Q: The target is a cold shock protein from Eubacteriales: MSSYTGTVKWFNQEKGYGFISANDGQDVFVHHSQVKEKGTDKDLHEGENVSFSIGEGEKGPMAINVQKI

The starting minibinder is: MSEEELEELDERLLRLRLSRMVRAMAELMSEFERLAKRLRRAGASSRETKRALRKMARRDIRELRRVARRQGLSSKFYVEMWRDVAESVINQ

A model of the two together, with the target as the first chain:
Amino acid sequence: MSSYTGTVKWFNQEKGYGFISANDGQDVFVHHSQVKEKGTDKDLHEGENVSFSIGEGEKGPMAINVQKI
Amino acid sequence: MSEEELEELDERLLRLRLSRMVRAMAELMSEFERLAKRLRRAGASSRETKRALRKMARRDIRELRRVARRQGLSSKFYVEMWRDVAESVINQ
Repeated sequence: MSSYTGTVKWFNQEKGYGFISANDGQDVFVHHSQVKEKGTDKDLHEGENVSFSIGEGEKGPMAINVQKI
Repeated sequence: MSEEELEELDERLLRLRLSRMVRAMAELMSEFERLAKRLRRAGASSRETKRALRKMARRDIRELRRVARRQGLSSKFYVEMWRDVAESVINQ
């Protein structure tokens, strides 16, 4: 199963979504519901390194199963 | 071509258009961030920096609308997201 790494390009805490720049140059959307962190840490922050898979969203490619690394 | 095959083709074409839209947005975002970094490293005043970035953001929104129109997509979501991105970069 393919896995990507990348960096959170930005994240809107109020709306719960953002954008990840994958290390291979592909950019994808991310929604906080896809973040696999315990407790209050479902928010992402600009500059955080993450691993993820890529799926298909209504507005374009999106990250799924996102983990902070 | 069967109805099922036409539906599959339509879905594939939509995914390609969405992917092109996301790529266009990502390219504009990268260019916007580079401009902000250049202005700040060059010592531009906060006022000069914000003015230049707001001007660029308006141009980027026009480009996003143009790309969305070419792809047959509503621009609303992408423009709203772009405004959030631009405000974040403009304000730090």

A: Every structure and binding effect discussed here is computed rather than measured.

Q: The first step is F77→I + Y78→Q, in the binder's helix 3. Both original rings rest against target F29 and K59, and Y78 also hydrogen-bonds to the K59 backbone. Which binds more strongly, the variant or the starting template?

A: The template, by a wide predicted margin. The variant has no reliable placement on the target, so its contacts are unknown. Losing both rings may remove important support, but this step cannot separate the edits.

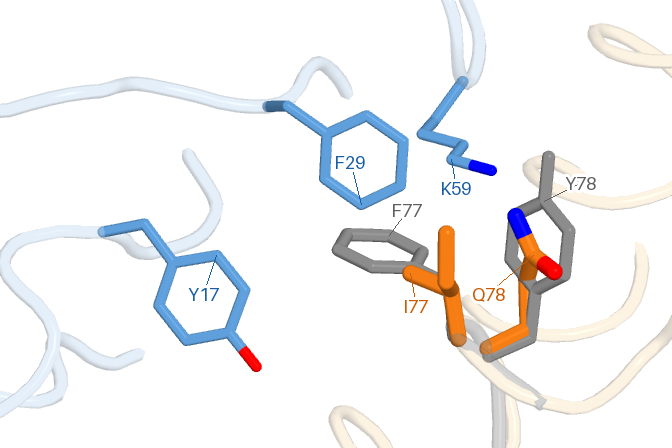
F77→I + Y78→Q laid onto the template's pose near target Y17, F29 and K59, with old side chains gray, new ones orange and target residues blue. In every panel, a dashed line is a polar contact in that particular model; the text follows the consensus of the predictions, so the two can differ.

Q: Would ordering Y78→T alone, replacing that tyrosine against target F29 and K59, give me a better binder?

A: No, the prediction is a much worse one, again without a dependable pose. Threonine keeps a hydroxyl, but is probably too short to reach the target backbone or fill the ring's space.

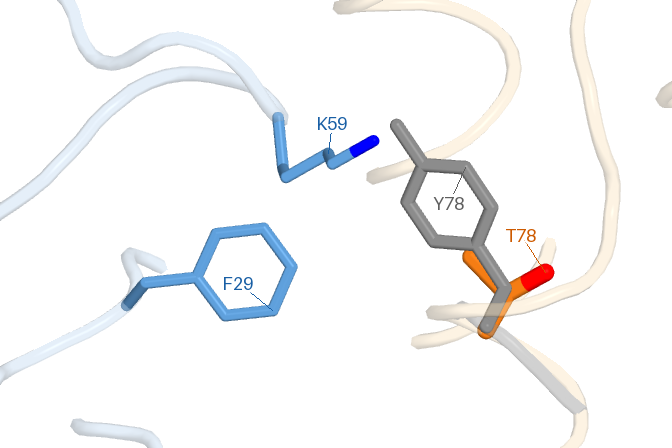
Y78→T laid onto the template's pose, with target F29 and K59.

Q: In helix 1, binder L18 touches target K59 and G60, while binder A26 touches target F19 and D27. Is L18→R + A26→G likely to harm binding?

A: No, it is predicted to help greatly, and both edits enter the template. R18 lies along target E58, K59 and G60 and hydrogen-bonds to the E58 backbone. The G26 backbone bonds to target K9, though binder M25 loses target F29. Arginine offers reach and hydrogen-bond donors, and removing a methyl group may let the helix sit closer. Either or both could explain the gain.

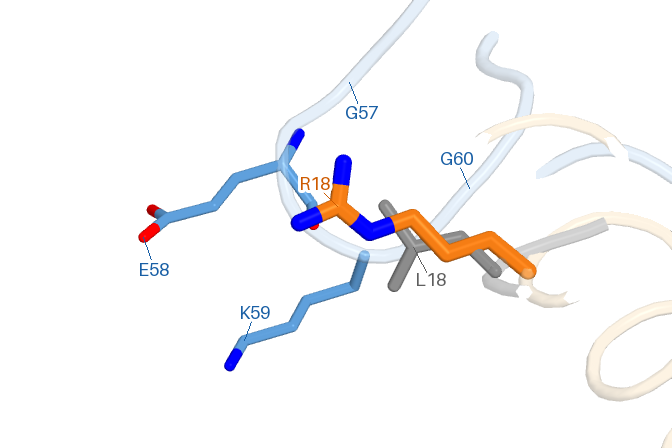
L18→R beside target G57, E58, K59 and G60.

Q: Binder E33, in helix 1, sits near target E46, another negative charge. Does E33→Q sacrifice binding strength?

A: No, predicted strength improves, and the edit is kept. Q33 hydrogen-bonds to the backbone of target K9, and binder S88 gains a hydrogen bond to target W10. A neutral amide of similar size probably relieves the repulsion while supplying a donor that glutamate lacks.

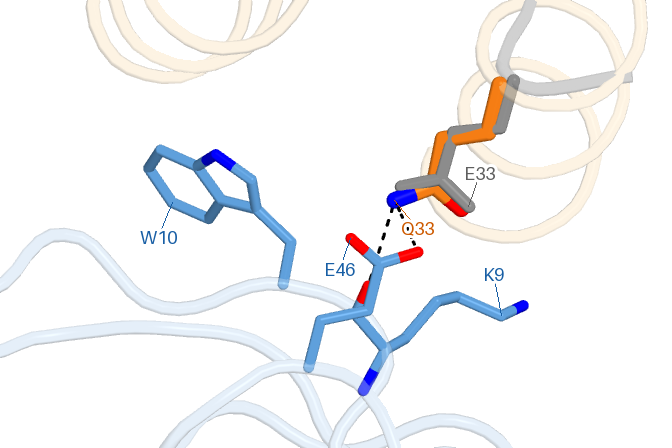
E33→Q with target K9, W10 and E46.

Q: Also in helix 1, binder V22 nestles among target F19, D27, F29 and P61, and binder M29 meets target K9, W10 and F19. Does V22→F + M29→Q weaken or strengthen binding?

A: It sharply weakens predicted binding, so the template stays. F22 contacts target F19, F29 and K59 through P61, while Q29 keeps only target W10. Binder F77 and Y78 both lose target F29, and binder Q33 loses its backbone bond. The larger ring may crowd its neighbors, and glutamine may be too polar for an aromatic patch.

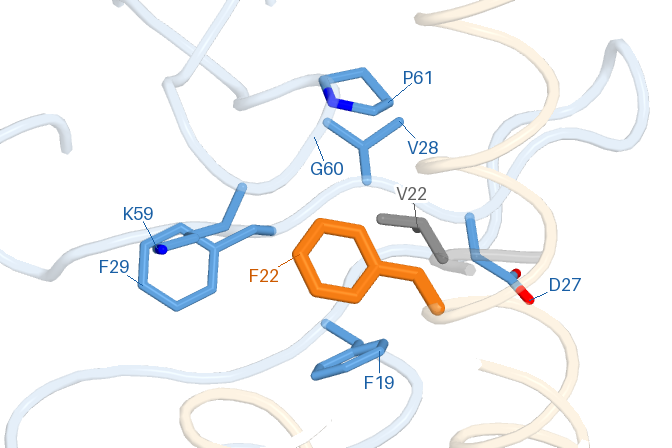
V22→F among target F19, D27, V28, F29, K59, G60 and P61.

Q: Binder M25, in helix 1, leans on target F19. How does M25→W rank against the template?

A: The template is predicted to bind far more strongly. W25 reaches target F19 and F29, but binder G26 loses its bond to target K9, and binder M29 loses target K9 and F19. The rigid indole seems to gain its contact by displacing the next turn of helix.

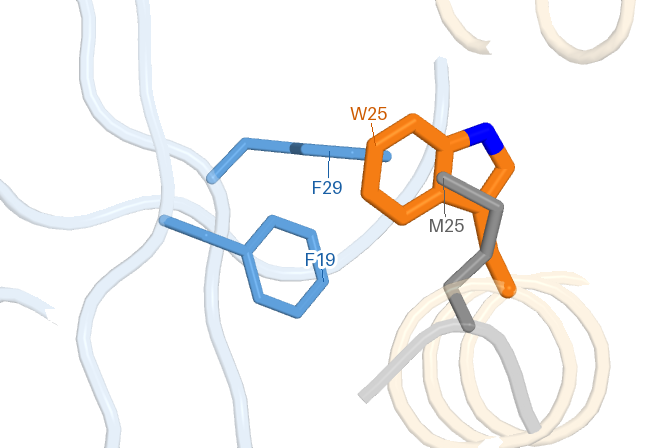
M25→W beside target F19 and F29.

Q: Binder V85, in helix 3, touches target W10. Would ordering V85→L give me a better binder?

A: No, expect a roughly equivalent one, so valine stays. L85 still touches target W10, although binder M29 no longer does. Either branched hydrophobic side chain appears adequate against this ring.

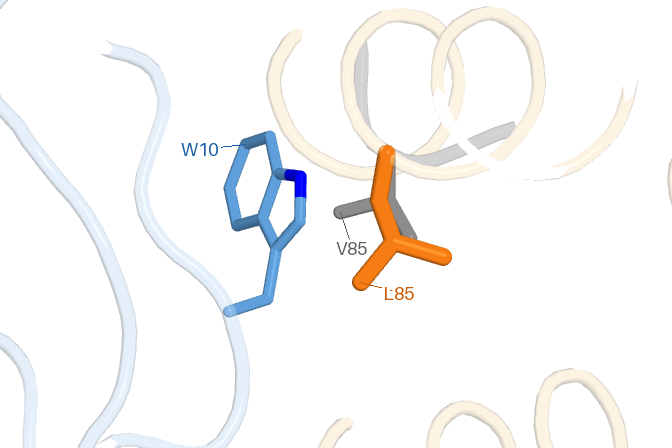
V85→L next to target W10.

Q: Binder R15, in helix 1, lies against target E56. Binder D84, in helix 3, touches target W10, forms a salt bridge with K15 and hydrogen-bonds to Y17. Is R15→K + D84→S likely to be harmful?

A: Yes, it is predicted to bind less well, and neither edit is kept. The new lysine still meets target E56. S84 touches target W10 and bonds to N12, but the links to target K15 and Y17 disappear, as does binder S88's bond to target W10. The lost charge pair is a plausible cause, though neither edit is isolated.

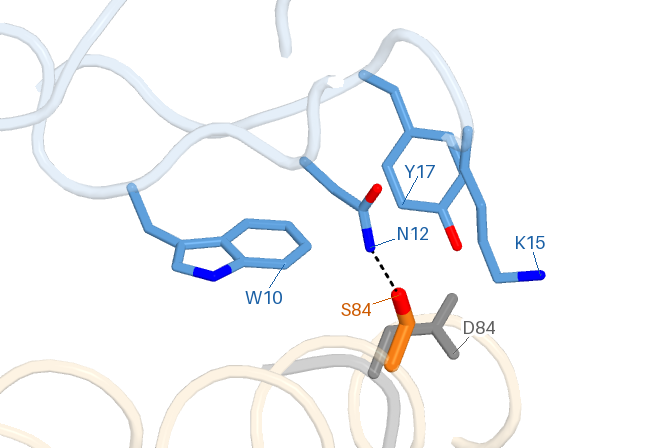
D84→S with target W10, N12, K15 and Y17.

Q: V22→W + Y78→W replaces the valine among target F19, D27, F29 and P61, and the tyrosine on target F29 and K59. Does that sacrifice strength?

A: Yes, a great deal of predicted strength, so the template stands. The binder adopts a different pose, with W22 against target F29, H31 and M62 and W78 making no consistent contact. The original arrangement probably cannot accommodate both indoles.

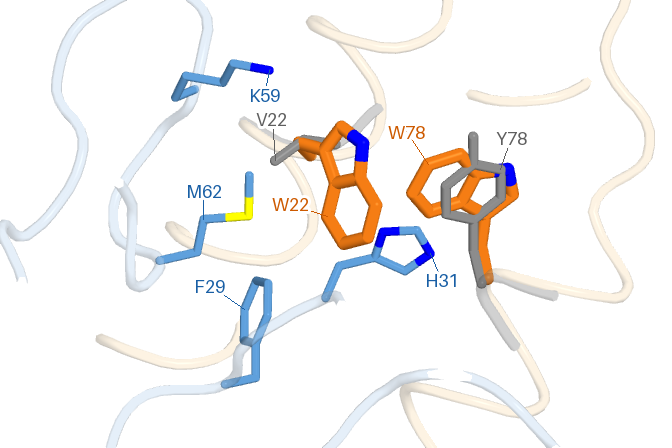
V22→W + Y78→W with the old binder laid onto the new pose, near target F29, H31, K59 and M62.

Q: What about V22→Y + F77→Y, changing that same valine and the phenylalanine on target F29 and K59? Does binding weaken or strengthen?

A: It weakens greatly in the prediction, and the pair is dropped. Y22 contacts target F19, F29, G60 and P61, while Y77 keeps only target K59. Some contacts form elsewhere, but binder G26 and M29 lose their links to target K9. Bulk at position 22 is again a suspect, although the second edit may contribute.

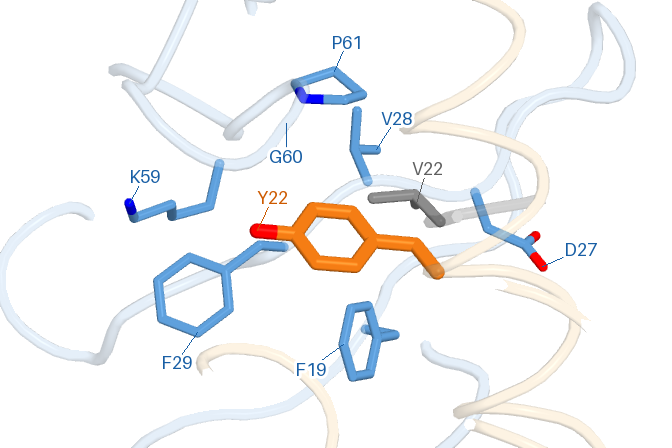
V22→Y among target F19, D27, V28, F29, K59, G60 and P61.

Q: Binder M29 touches target K9, W10 and F19, and binder F77 touches target F29 and K59. Which binds more strongly, M29→I + F77→L or the template?

A: The variant is predicted to be stronger and becomes the template. I29 keeps target K9 and F19, and L77 keeps target K59. The neighbors rearrange: binder V22 trades target F19 for V28, binder M81 trades target W10 for K59, and binder Y78 loses target F29. Compact side chains may let the helices settle differently, but the contacts do not clearly explain the gain or assign it to either edit.

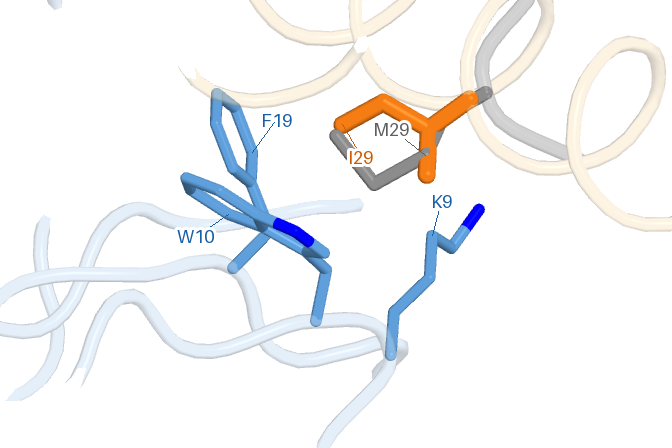
M29→I beside target K9, W10 and F19.

Q: Binder Q33 now hydrogen-bonds to target E46 as well as the K9 backbone, and binder D84 engages target W10, K15 and Y17. Would ordering Q33→F + D84→T improve on what I have?

A: No, expect a far worse binder. No trustworthy pose emerges. Phenylalanine cannot make glutamine's side-chain hydrogen bonds, and threonine cannot form a salt bridge, so polar anchors on both helices are probably lost.

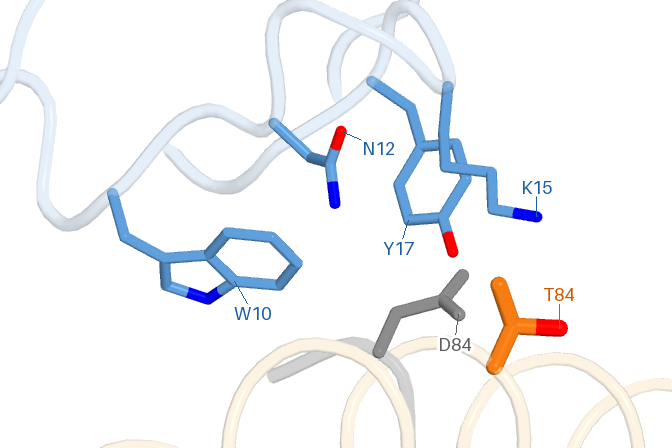
D84→T with target W10, N12, K15 and Y17.

Q: Binder E27, in helix 1, only grazes target D27, whereas binder D84 pairs with target K15. Is E27→I + D84→N likely to hurt?

A: Yes, severely according to the prediction, and the template is unchanged. The variant cannot be placed with confidence. Asparagine has aspartate's shape without its charge, which again suggests that the salt bridge matters. However, isoleucine at the edge of the interface could carry its own cost.

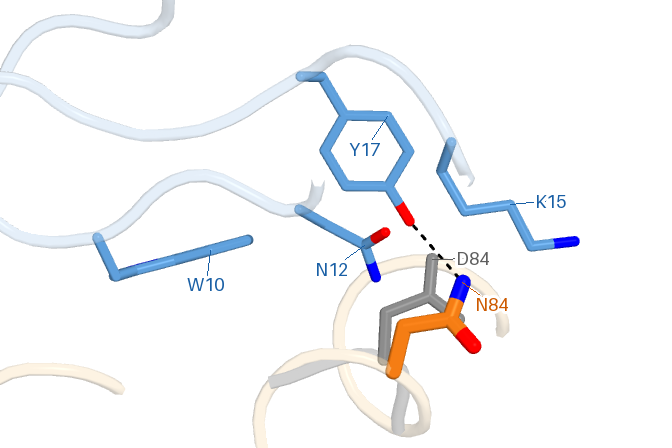
D84→N with target W10, N12, K15 and Y17.

Q: Binder V22 now contacts target D27, V28, F29, G60 and P61, and binder Q33 bonds to target K9 and E46. Does V22→L + Q33→Y give up binding strength?

A: Yes, the computed loss is large, so neither edit stays. L22 shifts onto target F19 and K59 while keeping G60 and P61. Y33 rests on target W10 without glutamine's hydrogen bonds, and binder R18 and G26 lose theirs too. Even leucine may be too large at 22, or tyrosine may disturb the polar contacts around 33.

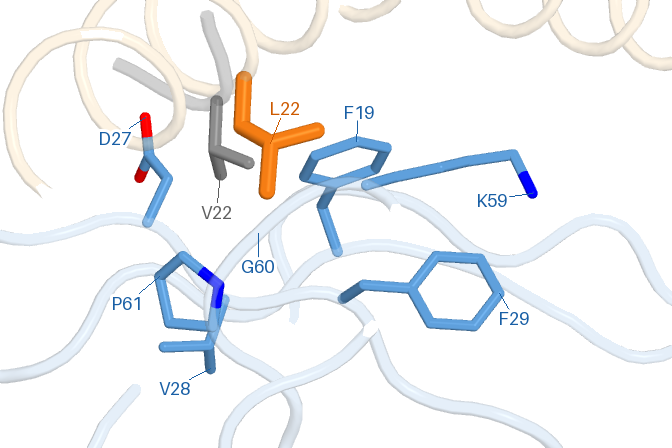
V22→L among target F19, D27, V28, F29, K59, G60 and P61.

Q: Binder L77 rests against target K59. Does L77→E weaken or strengthen binding?

A: Neither, as predicted binding is about steady, and leucine remains. E77 keeps the contact and adds a salt bridge with target K59. The attraction may only repay the cost of drawing the charges away from water.

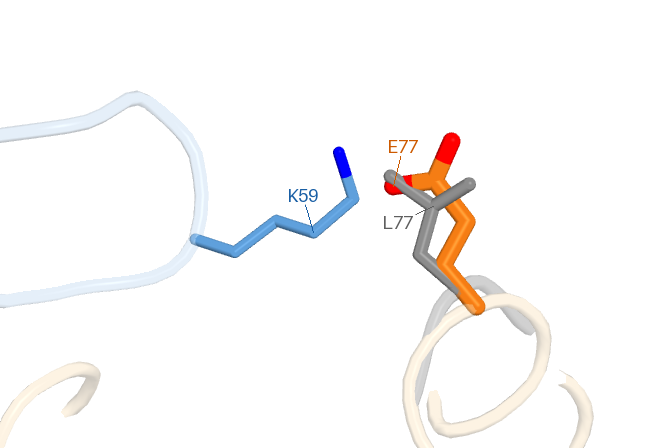
L77→E next to target K59.

Q: Binder R18 follows target E58 through G60 and bonds to the E58 backbone, while binder Y78 touches target K59 and bonds to its backbone. How does R18→Y + Y78→F rank against the template?

A: The template is far stronger in the prediction. Y18 touches only target K59, and F78 merely brushes target F29 and K59. Both backbone hydrogen bonds vanish, which probably loosens the hold on this loop, though each edit's share is unknown.

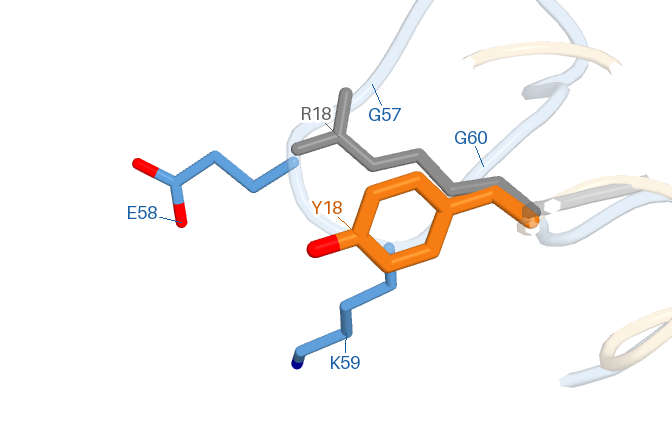
R18→Y beside target G57, E58, K59 and G60.

Q: Binder G26 bonds through its backbone to target K9. Would ordering G26→P give me a better binder?

A: No, it is expected to be much worse, and no convincing pose is found. Proline lacks the amide hydrogen a helix relies on, so it probably distorts helix 1 while adding bulk close to the target.

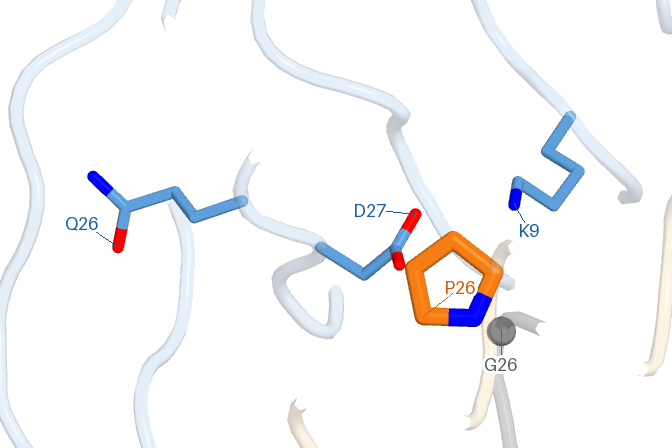
G26→P laid onto the template's pose, with target K9, Q26 and D27.

Q: Which design ranks best overall?

A: The template carrying L18→R + A26→G + M29→I + E33→Q + F77→L. It is predicted to bind far better than the start, and its interface is modelled with confidence.

Its sequence is: MSEEELEELDERLLRLRRSRMVRAMGELISEFQRLAKRLRRAGASSRETKRALRKMARRDIRELRRVARRQGLSSKLYVEMWRDVAESVINQ

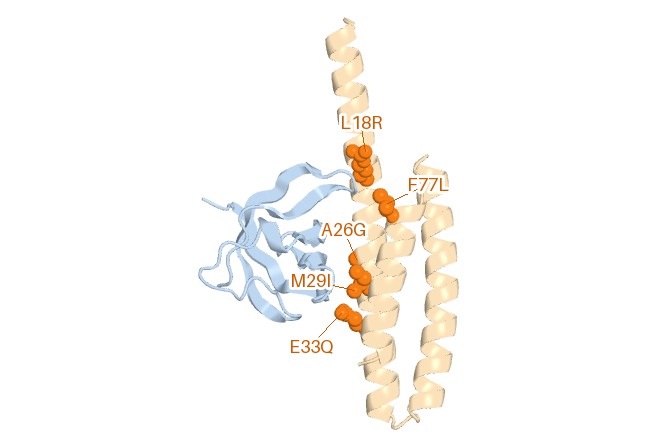
The whole final complex, with the target pale blue, the binder pale orange and side chains that differ from the start as orange spheres.

Q: What does this target want from a binder?

A: The predictions favor modestly sized hydrophobic side chains over the target's aromatic face of W10, Y17, F19 and F29. Binder V22, M25, I29, M81 and V85 provide that cover, with tiny G26 where helix 1 approaches target K9.

Around this core they favor well-placed polar groups. Binder R18 and Y78 hydrogen-bond to the target's loop backbone at E58 and K59. Binder S30 and neutral Q33 bond to target K9, negative binder D84 pairs with target K15, and binder S88 bonds to target W10. There is some freedom at binder 77, where leucine and glutamate rank alike, and at 85, which accepts valine or leucine.

On the binder, they disfavor tryptophan at 25, proline at 26, glutamate at 33 and threonine at 78. Every variant that enlarges V22, puts a ring at 33, replaces Y78 or removes the charge at 84 also ranks lower, although most of that evidence comes from paired edits.